# Mutations in a minibinder against ribose 5-phosphate isomerase B

The target is bacterial ribose 5-phosphate isomerase B.

Target sequence: MKIAIANDQGGFKFREELLRFLKHHKHQPIDCGSVYEESVDYPDHAIEAIDMVLNGNADRAILICGTGIGMSIIANRFQGIRATLAYNKKVAKLSREHNNANVLCLGGRQFNSVQMLLIVDAWLTTEFSKEKRHKRRLKKIEKYAMI

Starting binder sequence: NGNEEILRKTVRVDGVDYDVDALVTQTSPERARVEARVDNGTLLEITIYAEQARNPAFVFIMLRYALKRALQ

Predicted structure:
Amino acid sequence: MKIAIANDQGGFKFREELLRFLKHHKHQPIDCGSVYEESVDYPDHAIEAIDMVLNGNADRAILICGTGIGMSIIANRFQGIRATLAYNKKVAKLSREHNNANVLCLGGRQFNSVQMLLIVDAWLTTEFSKEKRHKRRLKKIEKYAMI
Amino acid sequence: NGNEEILRKTVRVDGVDYDVDALVTQTSPERARVEARVDNGTLLEITIYAEQARNPAFVFIMLRYALKRALQ
């Protein structure tokens, strides 16, 4: 899969290991930055990854800030984005099975790299269940997100 | 003119690719006009904040939405 990656300084420490992990698992990472360990405004990089997903240049995105909360807020402002803040493997899997999440938001200061990669792997390898009740609910989300 | 910028990108709507040429004009300290020509003949015009217009990814997100509405 093509996976857009965006981070701020709070997610910087994981970016290289995440990029290697994705390549090792035959994914195609698209690096939306920040590529430097410096203070940046996370919405600027998040919007680049969001554009990639909406435009079909990426299949999914992974957005990392200090807690992941800000990334989830900005991502979910955009129609067509289904962003999940996941602090564990179970939530990551359910976001895929039930919500067809296309964006994963992570707290880069909340985990070690092993914990982070386990969440990512569960999210990348879990398919949407395609049950009628989930499809219906997703259509209602899009109906109310008319901007 | 220093208040104008030309942007070009391929935008995908409903599985179809469109080439979009956009002219971004800062019309005041607070506002920018985006005028776009799509390769299918569609003309688009949107107004956004000048600060938003400094991010090309945001400009094309908004043009993609405008194009989607125009195609309906």

All structures and outcomes described here are computed predictions, and none has been measured in an experiment.

## Isoleucine 61 to methionine

With isoleucine 61 mutated to methionine, the binder is predicted to bind worse. Ile61, in the binder's second helix, packs against the target's Asp51, Leu54 and Phe78, whereas the mutant has no reliably modelled pose. Methionine is also hydrophobic, so the loss suggests that isoleucine's compact, branched shape matters. The starting binder remains the parent sequence, on which the next design is built.

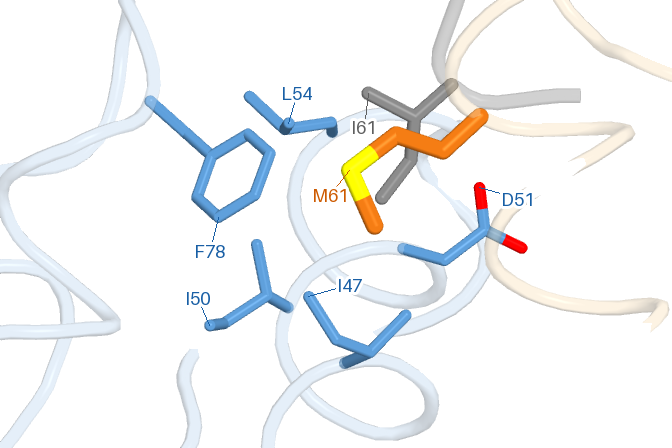
Isoleucine 61 to methionine beside target Ile47, Ile50, Asp51, Leu54 and Phe78, with the old side chain gray, the new one orange and target residues blue. The close-ups each come from a single predicted structure, whose polar contacts are dashed; the discussion ignores those that don't recur across predictions.

## Alanine 57 to histidine

Versus the parent sequence, the alanine 57 to histidine variant is predicted to be the stronger binder. Ala57, in the second helix, rests against the target's Ile47, Glu48 and Asp51. Histidine keeps this packing and adds a hydrogen bond to Asp51. The gain plausibly comes from giving that carboxylate a donor, which a methyl group cannot do. His57 is carried forward.

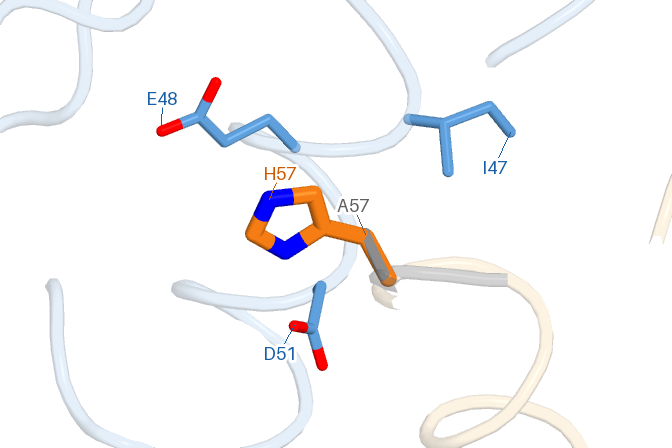
Alanine 57 to histidine, with target Ile47, Glu48 and Asp51.

## Histidine 57 to arginine

Against the parent sequence, histidine 57 to arginine likely loses heavily on predicted binding. Histidine's packing and hydrogen bond to the target's Asp51 give way to an uncertain pose. Although a positive charge might seem suited to the target's Glu48 and Asp51, arginine may be too long for a space that accepts alanine or histidine. His57 stays.

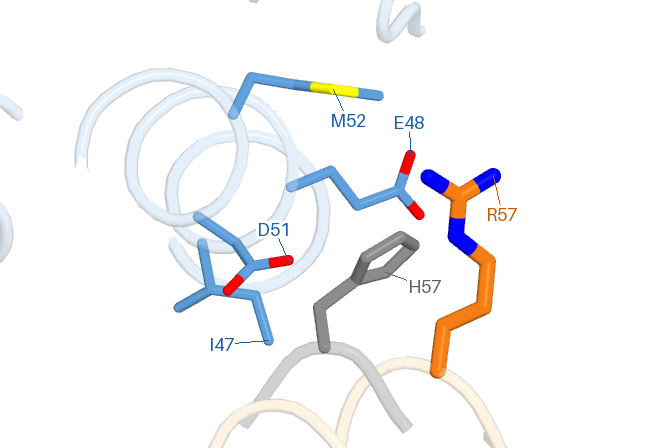
Histidine 57 to arginine, with target Ile47, Glu48, Asp51 and Met52.

## Methionine 62 to phenylalanine

The methionine 62 to phenylalanine variant is expected to lose much of its affinity. Met62, in the second helix, has no consistent contact with the target, yet the mutant cannot be placed with confidence. Lost contacts therefore do not explain the result, though a rigid ring might disturb the helix next to Ile61. The mutation is dropped.

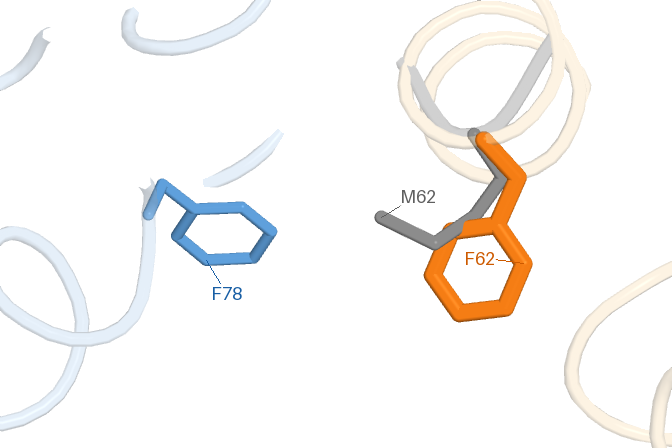
Methionine 62 to phenylalanine, with target Phe78.

## Glycine 2 to serine, histidine 57 to alanine and tyrosine 65 to histidine

The computed affinity conferred by glycine 2 to serine, histidine 57 to alanine and tyrosine 65 to histidine falls far below that of the parent sequence, and no dependable pose emerges. The binder's Gly2 lies in a loop without steady target contact. Ala57 gives up the hydrogen bond to the target's Asp51. Tyr65, in the second helix, had packed on the target's Leu54, Gln79 and Ile147 and hydrogen-bonded to the Gln79 backbone, which a shorter histidine may not reach. The individual effects cannot be separated, and none of the mutations is kept.

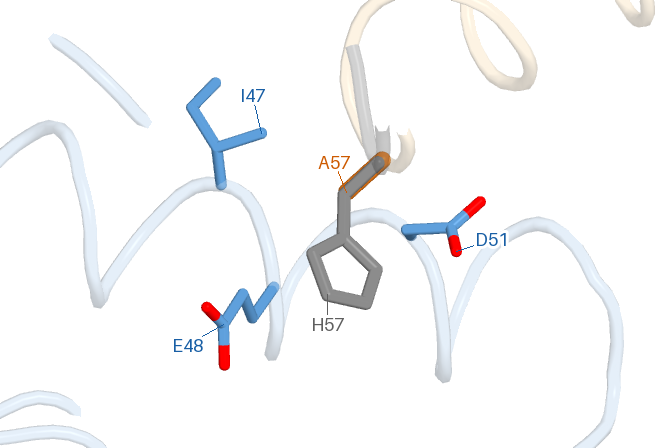
Histidine 57 to alanine, with target Ile47, Glu48 and Asp51.

## Arginine 69 to valine

Relative to the parent sequence, arginine 69 to valine seems to leave predicted complex formation essentially unaffected. Arg69, late in the second helix, leans on the target's terminal Ile147, and the shorter valine loses that contact. Elsewhere, the binder's Arg12 gains packing on the target's Gly56, while its Thr10 loses a backbone hydrogen bond to the target's Asn55. The contact from position 69 appears dispensable, but the parent sequence stands.

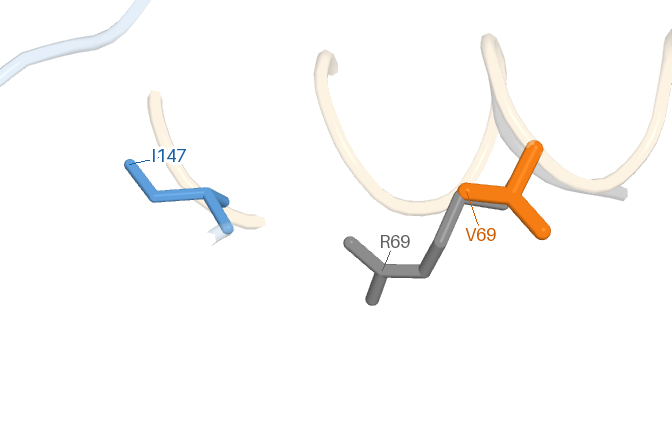
Arginine 69 to valine, with target Ile147.

## Isoleucine 6 to arginine

With isoleucine 6 changed to arginine, the binder ends up with better predicted binding. Position 6 lies in the first strand, and neither side chain engages the target consistently, so the contacts leave the gain unexplained. An indirect effect on the binder's fold or surface charge is possible. Arg6 joins the parent sequence.

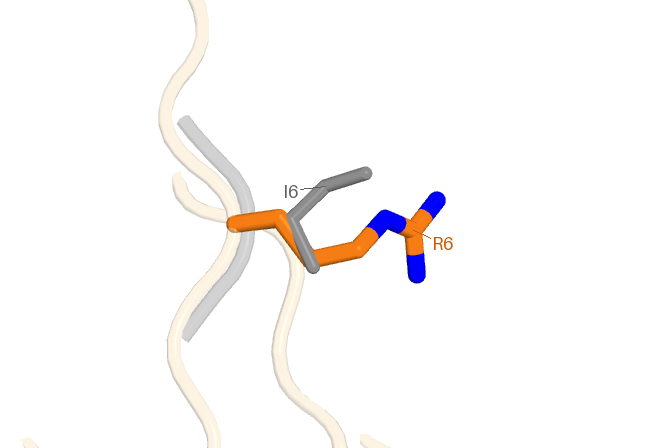
Isoleucine 6 to arginine, with no target residue close enough to be drawn.

## Valine 11 to isoleucine and arginine 64 to histidine

The variant combining valine 11 to isoleucine with arginine 64 to histidine is probably a stronger binder than the parent sequence, by prediction. In the first strand, Val11 only grazes the target's Asn55, whereas the larger isoleucine packs against it. In the second helix, His64 preserves arginine's packing on the target's Leu54 and its hydrogen bond to that residue's backbone, and adds packing and a hydrogen bond with Asn55.

The binder's strand also adjusts. Its earlier hydrogen bonds from Thr10 and Arg12 to the target's Asn55 give way to a backbone-to-backbone bond between Arg12 and Asn55. Arg12 also packs on the target's Gly56, and Lys9 gains a hydrogen bond to the target's Asn57. A closer fit around Asn55 may account for the improvement, although neither mutation can be credited alone. Both are carried forward.

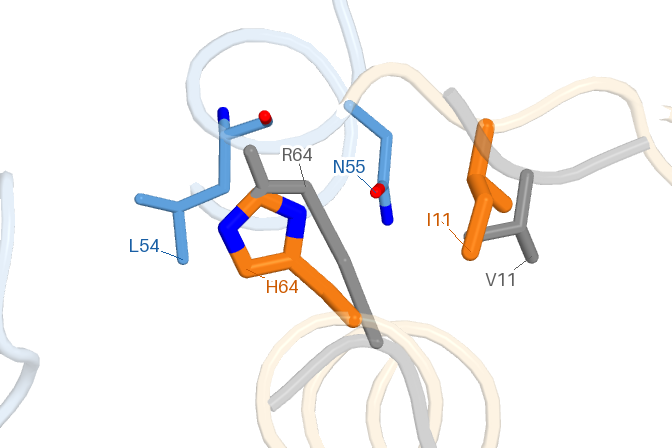
Valine 11 to isoleucine and arginine 64 to histidine, with target Leu54 and Asn55.

## Arginine 69 to glutamate

Arginine 69 to glutamate likely ties with the parent sequence on predicted binding. Arg69 no longer holds a steady target contact in this background, and glutamate makes none either. Tolerance of a charge reversal, as of valine earlier, suggests that the position contributes little. The parent sequence keeps Arg69.

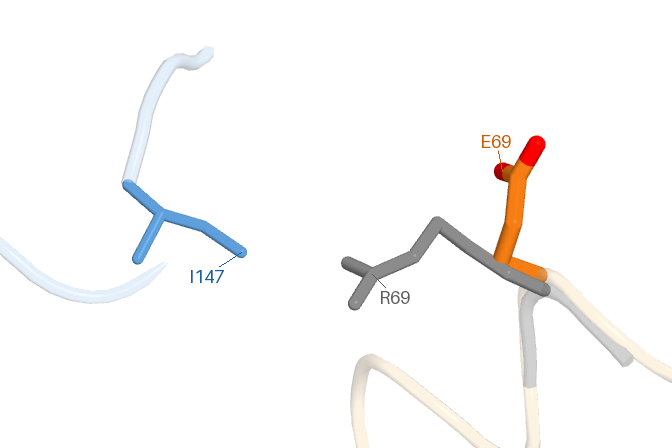
Arginine 69 to glutamate, with target Ile147.

## Arginine 12 to tyrosine, histidine 57 to methionine and tyrosine 65 to valine

The variant with arginine 12 to tyrosine, histidine 57 to methionine and tyrosine 65 to valine is predicted to suffer a large loss of affinity. Its pose is unresolved. Methionine cannot replace histidine as a donor to the target's Asp51, valine lacks tyrosine's reach and hydroxyl for the target's Gln79, and Tyr12 brings a ring to where arginine lay along the target's Asn55 and Gly56. Any of these could contribute, and all are discarded.

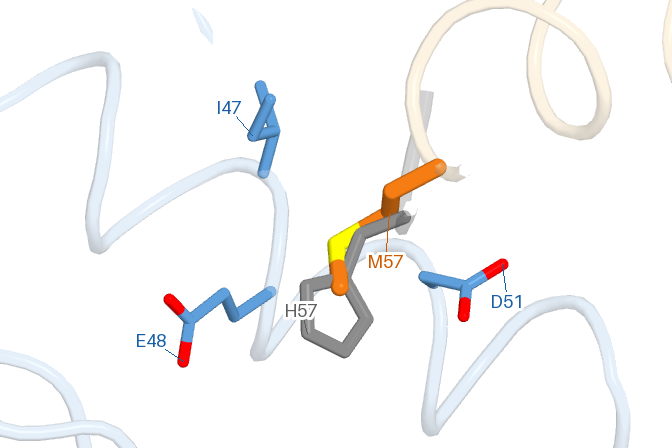
Histidine 57 to methionine, with target Ile47, Glu48 and Asp51.

## Tyrosine 65 to glutamine

The modelled affinity conferred by tyrosine 65 to glutamine trails far behind that of the parent sequence. Tyrosine packs on the target's Gln79 and hydrogen-bonds to its backbone, while glutamine merely brushes Phe78 and Gln79. Added packing between the binder's Phe58 and the target's Ile47 does not compensate. A polar group seems insufficient without the ring that positions it, and Tyr65 is retained.

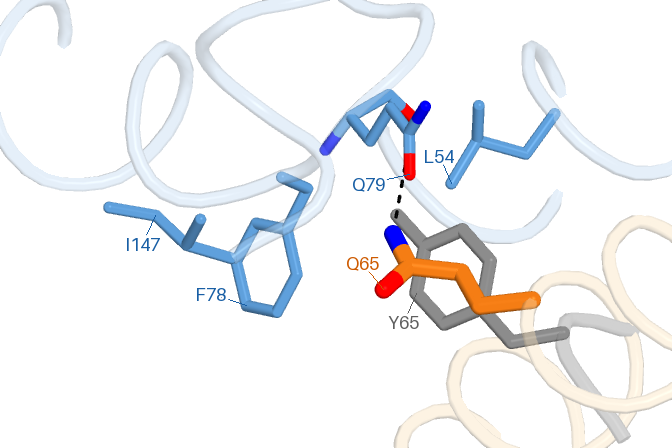
Tyrosine 65 to glutamine, with target Leu54, Phe78, Gln79 and Ile147.

## Tyrosine 65 to arginine

Relative to the parent sequence, tyrosine 65 to arginine seems to strongly disfavor complex formation in the prediction. Arginine abandons the target's Gln79 and hydrogen-bonds to the backbone of Ile147 instead. The target's Asn55 also loses its packing with the binder's Arg12 and its hydrogen bond with His64. Length and hydrogen-bonding capacity apparently cannot replace tyrosine's rigid fit against Gln79, so the parent sequence is unchanged.

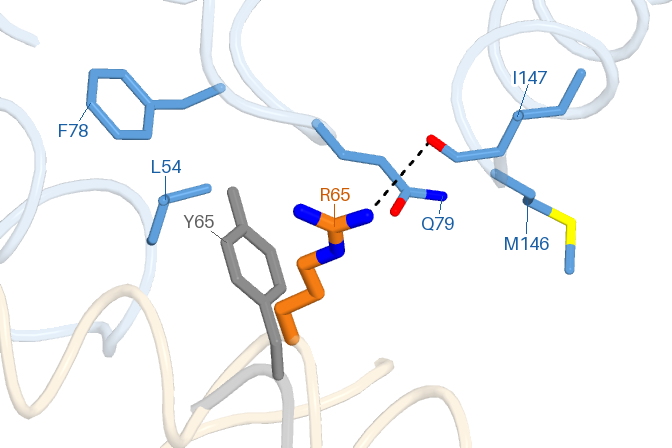
Tyrosine 65 to arginine, with target Leu54, Phe78, Gln79, Met146 and Ile147.

## Arginine 12 to histidine, histidine 64 to serine and tyrosine 65 to asparagine

With arginine 12 to histidine, histidine 64 to serine and tyrosine 65 to asparagine, the binder is expected to bind far worse. No trustworthy pose is found. Each mutation shortens a side chain that packed on the target, at Asn55 and Gly56, at Leu54 and Asn55, and at Gln79, respectively. Losing Tyr65 could suffice, given the single mutations there, so little can be concluded about the other positions. The design is set aside.

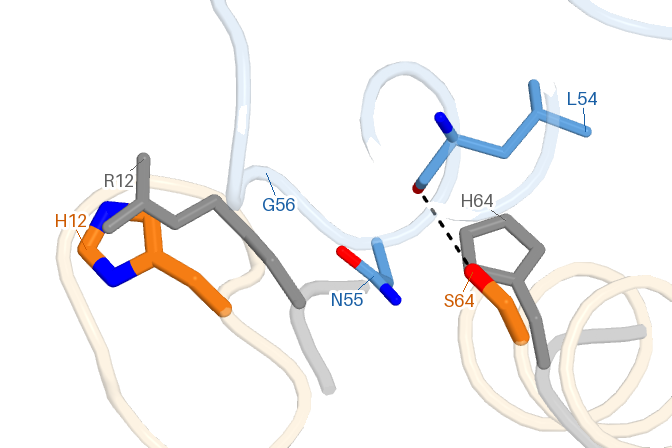
Arginine 12 to histidine and histidine 64 to serine, with target Leu54, Asn55 and Gly56.

## Arginine 12 to phenylalanine, phenylalanine 58 to tyrosine and isoleucine 61 to tyrosine

Versus the parent sequence, the variant with arginine 12 to phenylalanine, phenylalanine 58 to tyrosine and isoleucine 61 to tyrosine is predicted to be much the weaker binder. Its placement is uncertain. In the parent sequence, Ile61 nestles among the target's Ile47, Ile50, Asp51, Leu54 and Phe78, and the binder's Phe58 also rests on Phe78. The tyrosines may crowd this largely nonpolar patch, though the new ring at position 12, near the target's Asn55 and Gly56, could share responsibility. None is adopted.

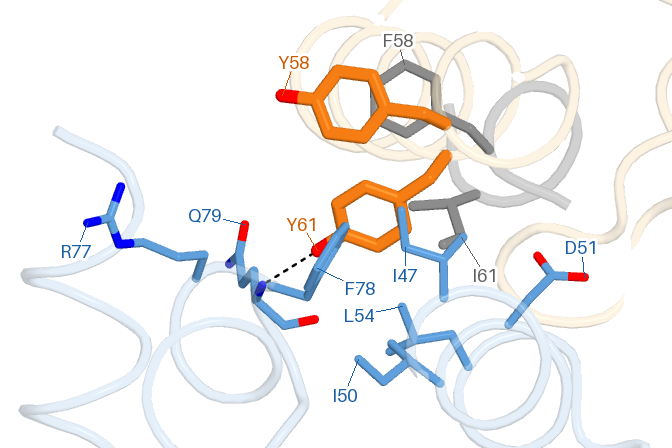
Isoleucine 61 to tyrosine and phenylalanine 58 to tyrosine, with target residues including Ile47, Ile50, Leu54 and Phe78.

## Isoleucine 11 to leucine, histidine 64 to glutamate and tyrosine 65 to phenylalanine

Against the parent sequence, isoleucine 11 to leucine, histidine 64 to glutamate and tyrosine 65 to phenylalanine together likely lose by a wide margin on predicted binding. The complex cannot be modelled confidently. Leucine reshapes the side chain that packed on the target's Asn55, a charged glutamate cannot donate a hydrogen bond to the target's Leu54 backbone, and phenylalanine lacks a hydroxyl for the target's Gln79. The missing donors are plausible causes, but neither is isolated. The parent sequence stands.

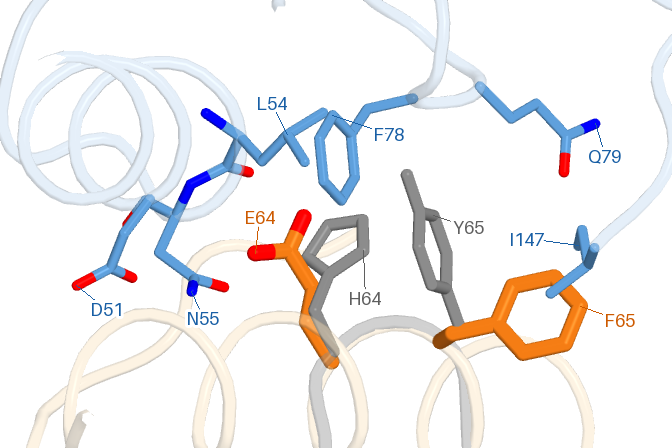
Tyrosine 65 to phenylalanine and histidine 64 to glutamate, laid onto the earlier design's pose, with target residues including Leu54, Asn55 and Gln79.

## Isoleucine 61 to lysine

The isoleucine 61 to lysine variant is expected to lose affinity sharply, and it yields no credible pose. Lysine puts a flexible, charged chain where isoleucine packed on the target's Ile47, Ile50, Leu54 and Phe78. The target's nearby Asp51 apparently does not offset the cost. Together with the methionine result, this points to a need for both nonpolar character and the branched shape. Ile61 stays.

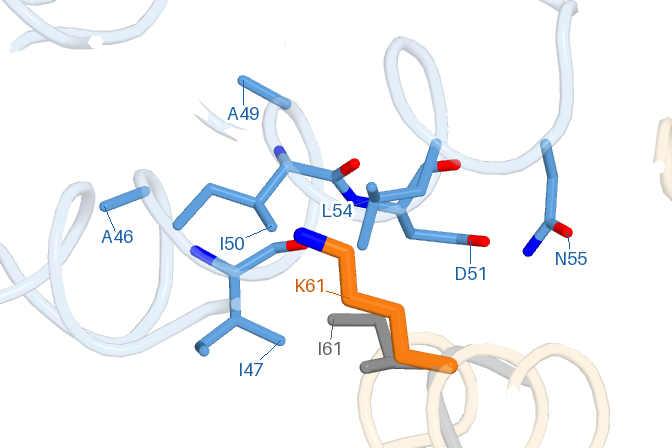
Isoleucine 61 to lysine, laid onto the earlier design's pose, with target residues including Ile47, Ile50, Asp51 and Leu54.

## Arginine 12 to lysine, glutamate 35 to arginine and arginine 69 to glutamate

The predicted affinity conferred by arginine 12 to lysine, glutamate 35 to arginine and arginine 69 to glutamate exceeds that of the parent sequence. Lys12 preserves the backbone-to-backbone hydrogen bond with the target's Asn55 and the packing on Asn55 and Gly56. The binder's positions 35, in the third strand, and 69 have no lasting target contact before or after, so the contacts do not explain the gain. Glu69 alone was neutral, which hints at a role for the other mutations or for the combination. All three are carried forward.

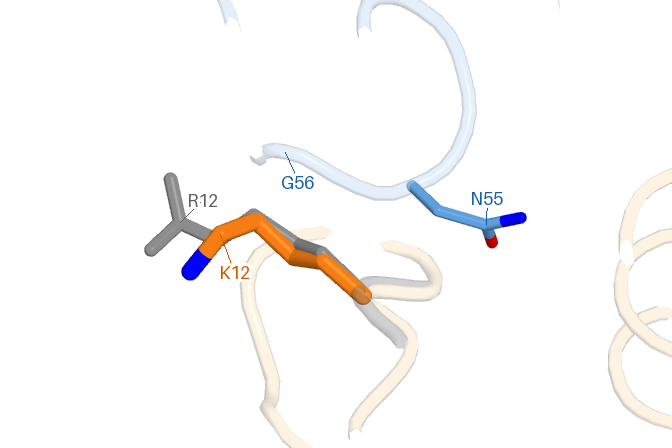
Arginine 12 to lysine, with target Asn55 and Gly56.

## Lysine 9 to histidine, histidine 57 to tyrosine and isoleucine 61 to histidine

Relative to the parent sequence, lysine 9 to histidine, histidine 57 to tyrosine and isoleucine 61 to histidine are predicted to disfavor complex formation severely. The pose becomes unreliable. All three original residues meet the target's Asp51: Lys9 through a salt bridge, His57 through a hydrogen bond and Ile61 through packing. A mostly neutral His9, a bulkier Tyr57 and a polar His61 could each weaken this arrangement, and their effects cannot be told apart. The design is not kept.

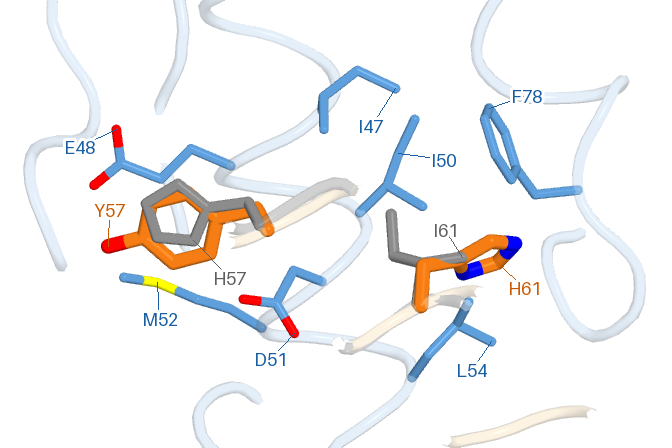
Isoleucine 61 to histidine and histidine 57 to tyrosine, laid onto the earlier design's pose, with target residues including Ile47, Glu48, Asp51, Leu54 and Phe78.

## Asparagine 55 to aspartate

With its own asparagine 55 mutated to aspartate, the binder ends up with worse predicted binding. This loop residue, distinct from the target's Asn55, makes only glancing contact with the target's Asp44 and Ile47 in either form. The contacts thus give no direct explanation, but repulsion between the new carboxylate and Asp44 is plausible. The asparagine is retained.

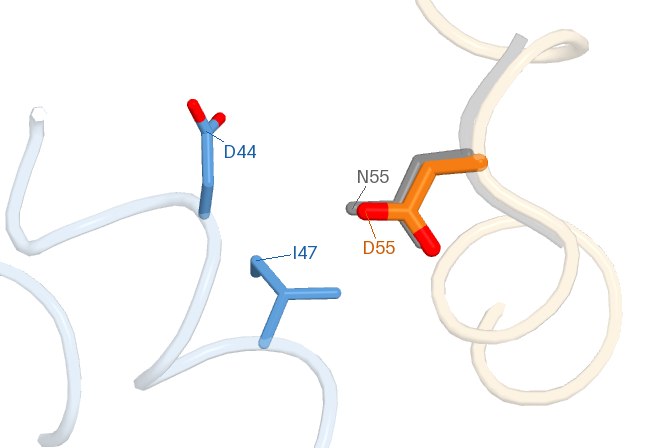
Binder asparagine 55 to aspartate, with target Asp44 and Ile47.

## The final design and what the target favors

The best design overall carries Arg6, Ile11, Lys12, Arg35, His57, His64 and Glu69. It is predicted to bind far better than the starting binder, with a confidently modelled interface.

Final binder sequence: NGNEERLRKTIKVDGVDYDVDALVTQTSPERARVRARVDNGTLLEITIYAEQARNPHFVFIMLHYALKEALQ

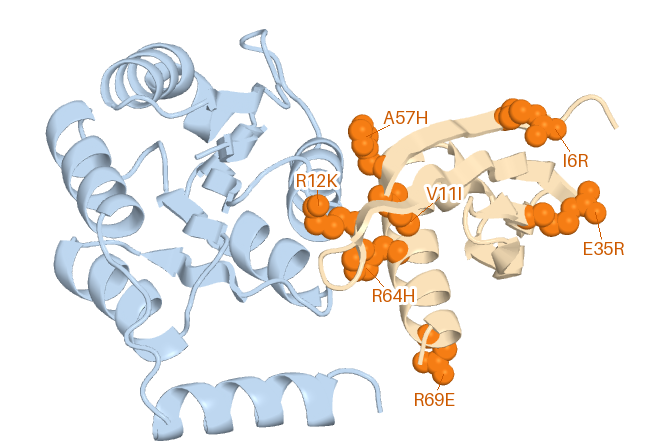
The whole final complex, with the target pale blue, the binder pale orange and the side chains that differ from the start as orange spheres.

The predictions favor a compact, branched hydrophobic residue at binder position 61, where isoleucine sits among the target's Ile47, Ile50, Leu54 and Phe78, flanked by the binder's Phe58. Around this core they favor well-placed polar partners. The target's Asp51 receives a salt bridge from Lys9 and a hydrogen bond from His57, and the target's Gln79 receives ring packing and a hydrogen bond to its backbone from Tyr65. The target's Leu54 and Asn55 suit a compact donor such as His64, with Ile11 packing on Asn55 and the backbone of Lys12 bonded to it, although these residues were introduced only in combinations.

The predictions disfavor methionine or lysine at binder position 61, arginine at 57, phenylalanine at 62 and aspartate at 55, near the target's Asp44. Every design that replaces Tyr65 fares far worse. Position 69 tolerates varied side chains, and the gains involving positions 6 and 35 have no explanation in direct contacts. Above all, the predicted interface rewards keeping Ile61 and Tyr65 in place while supplying hydrogen-bond donors that fit closely around the target's Asp51 and Asn55.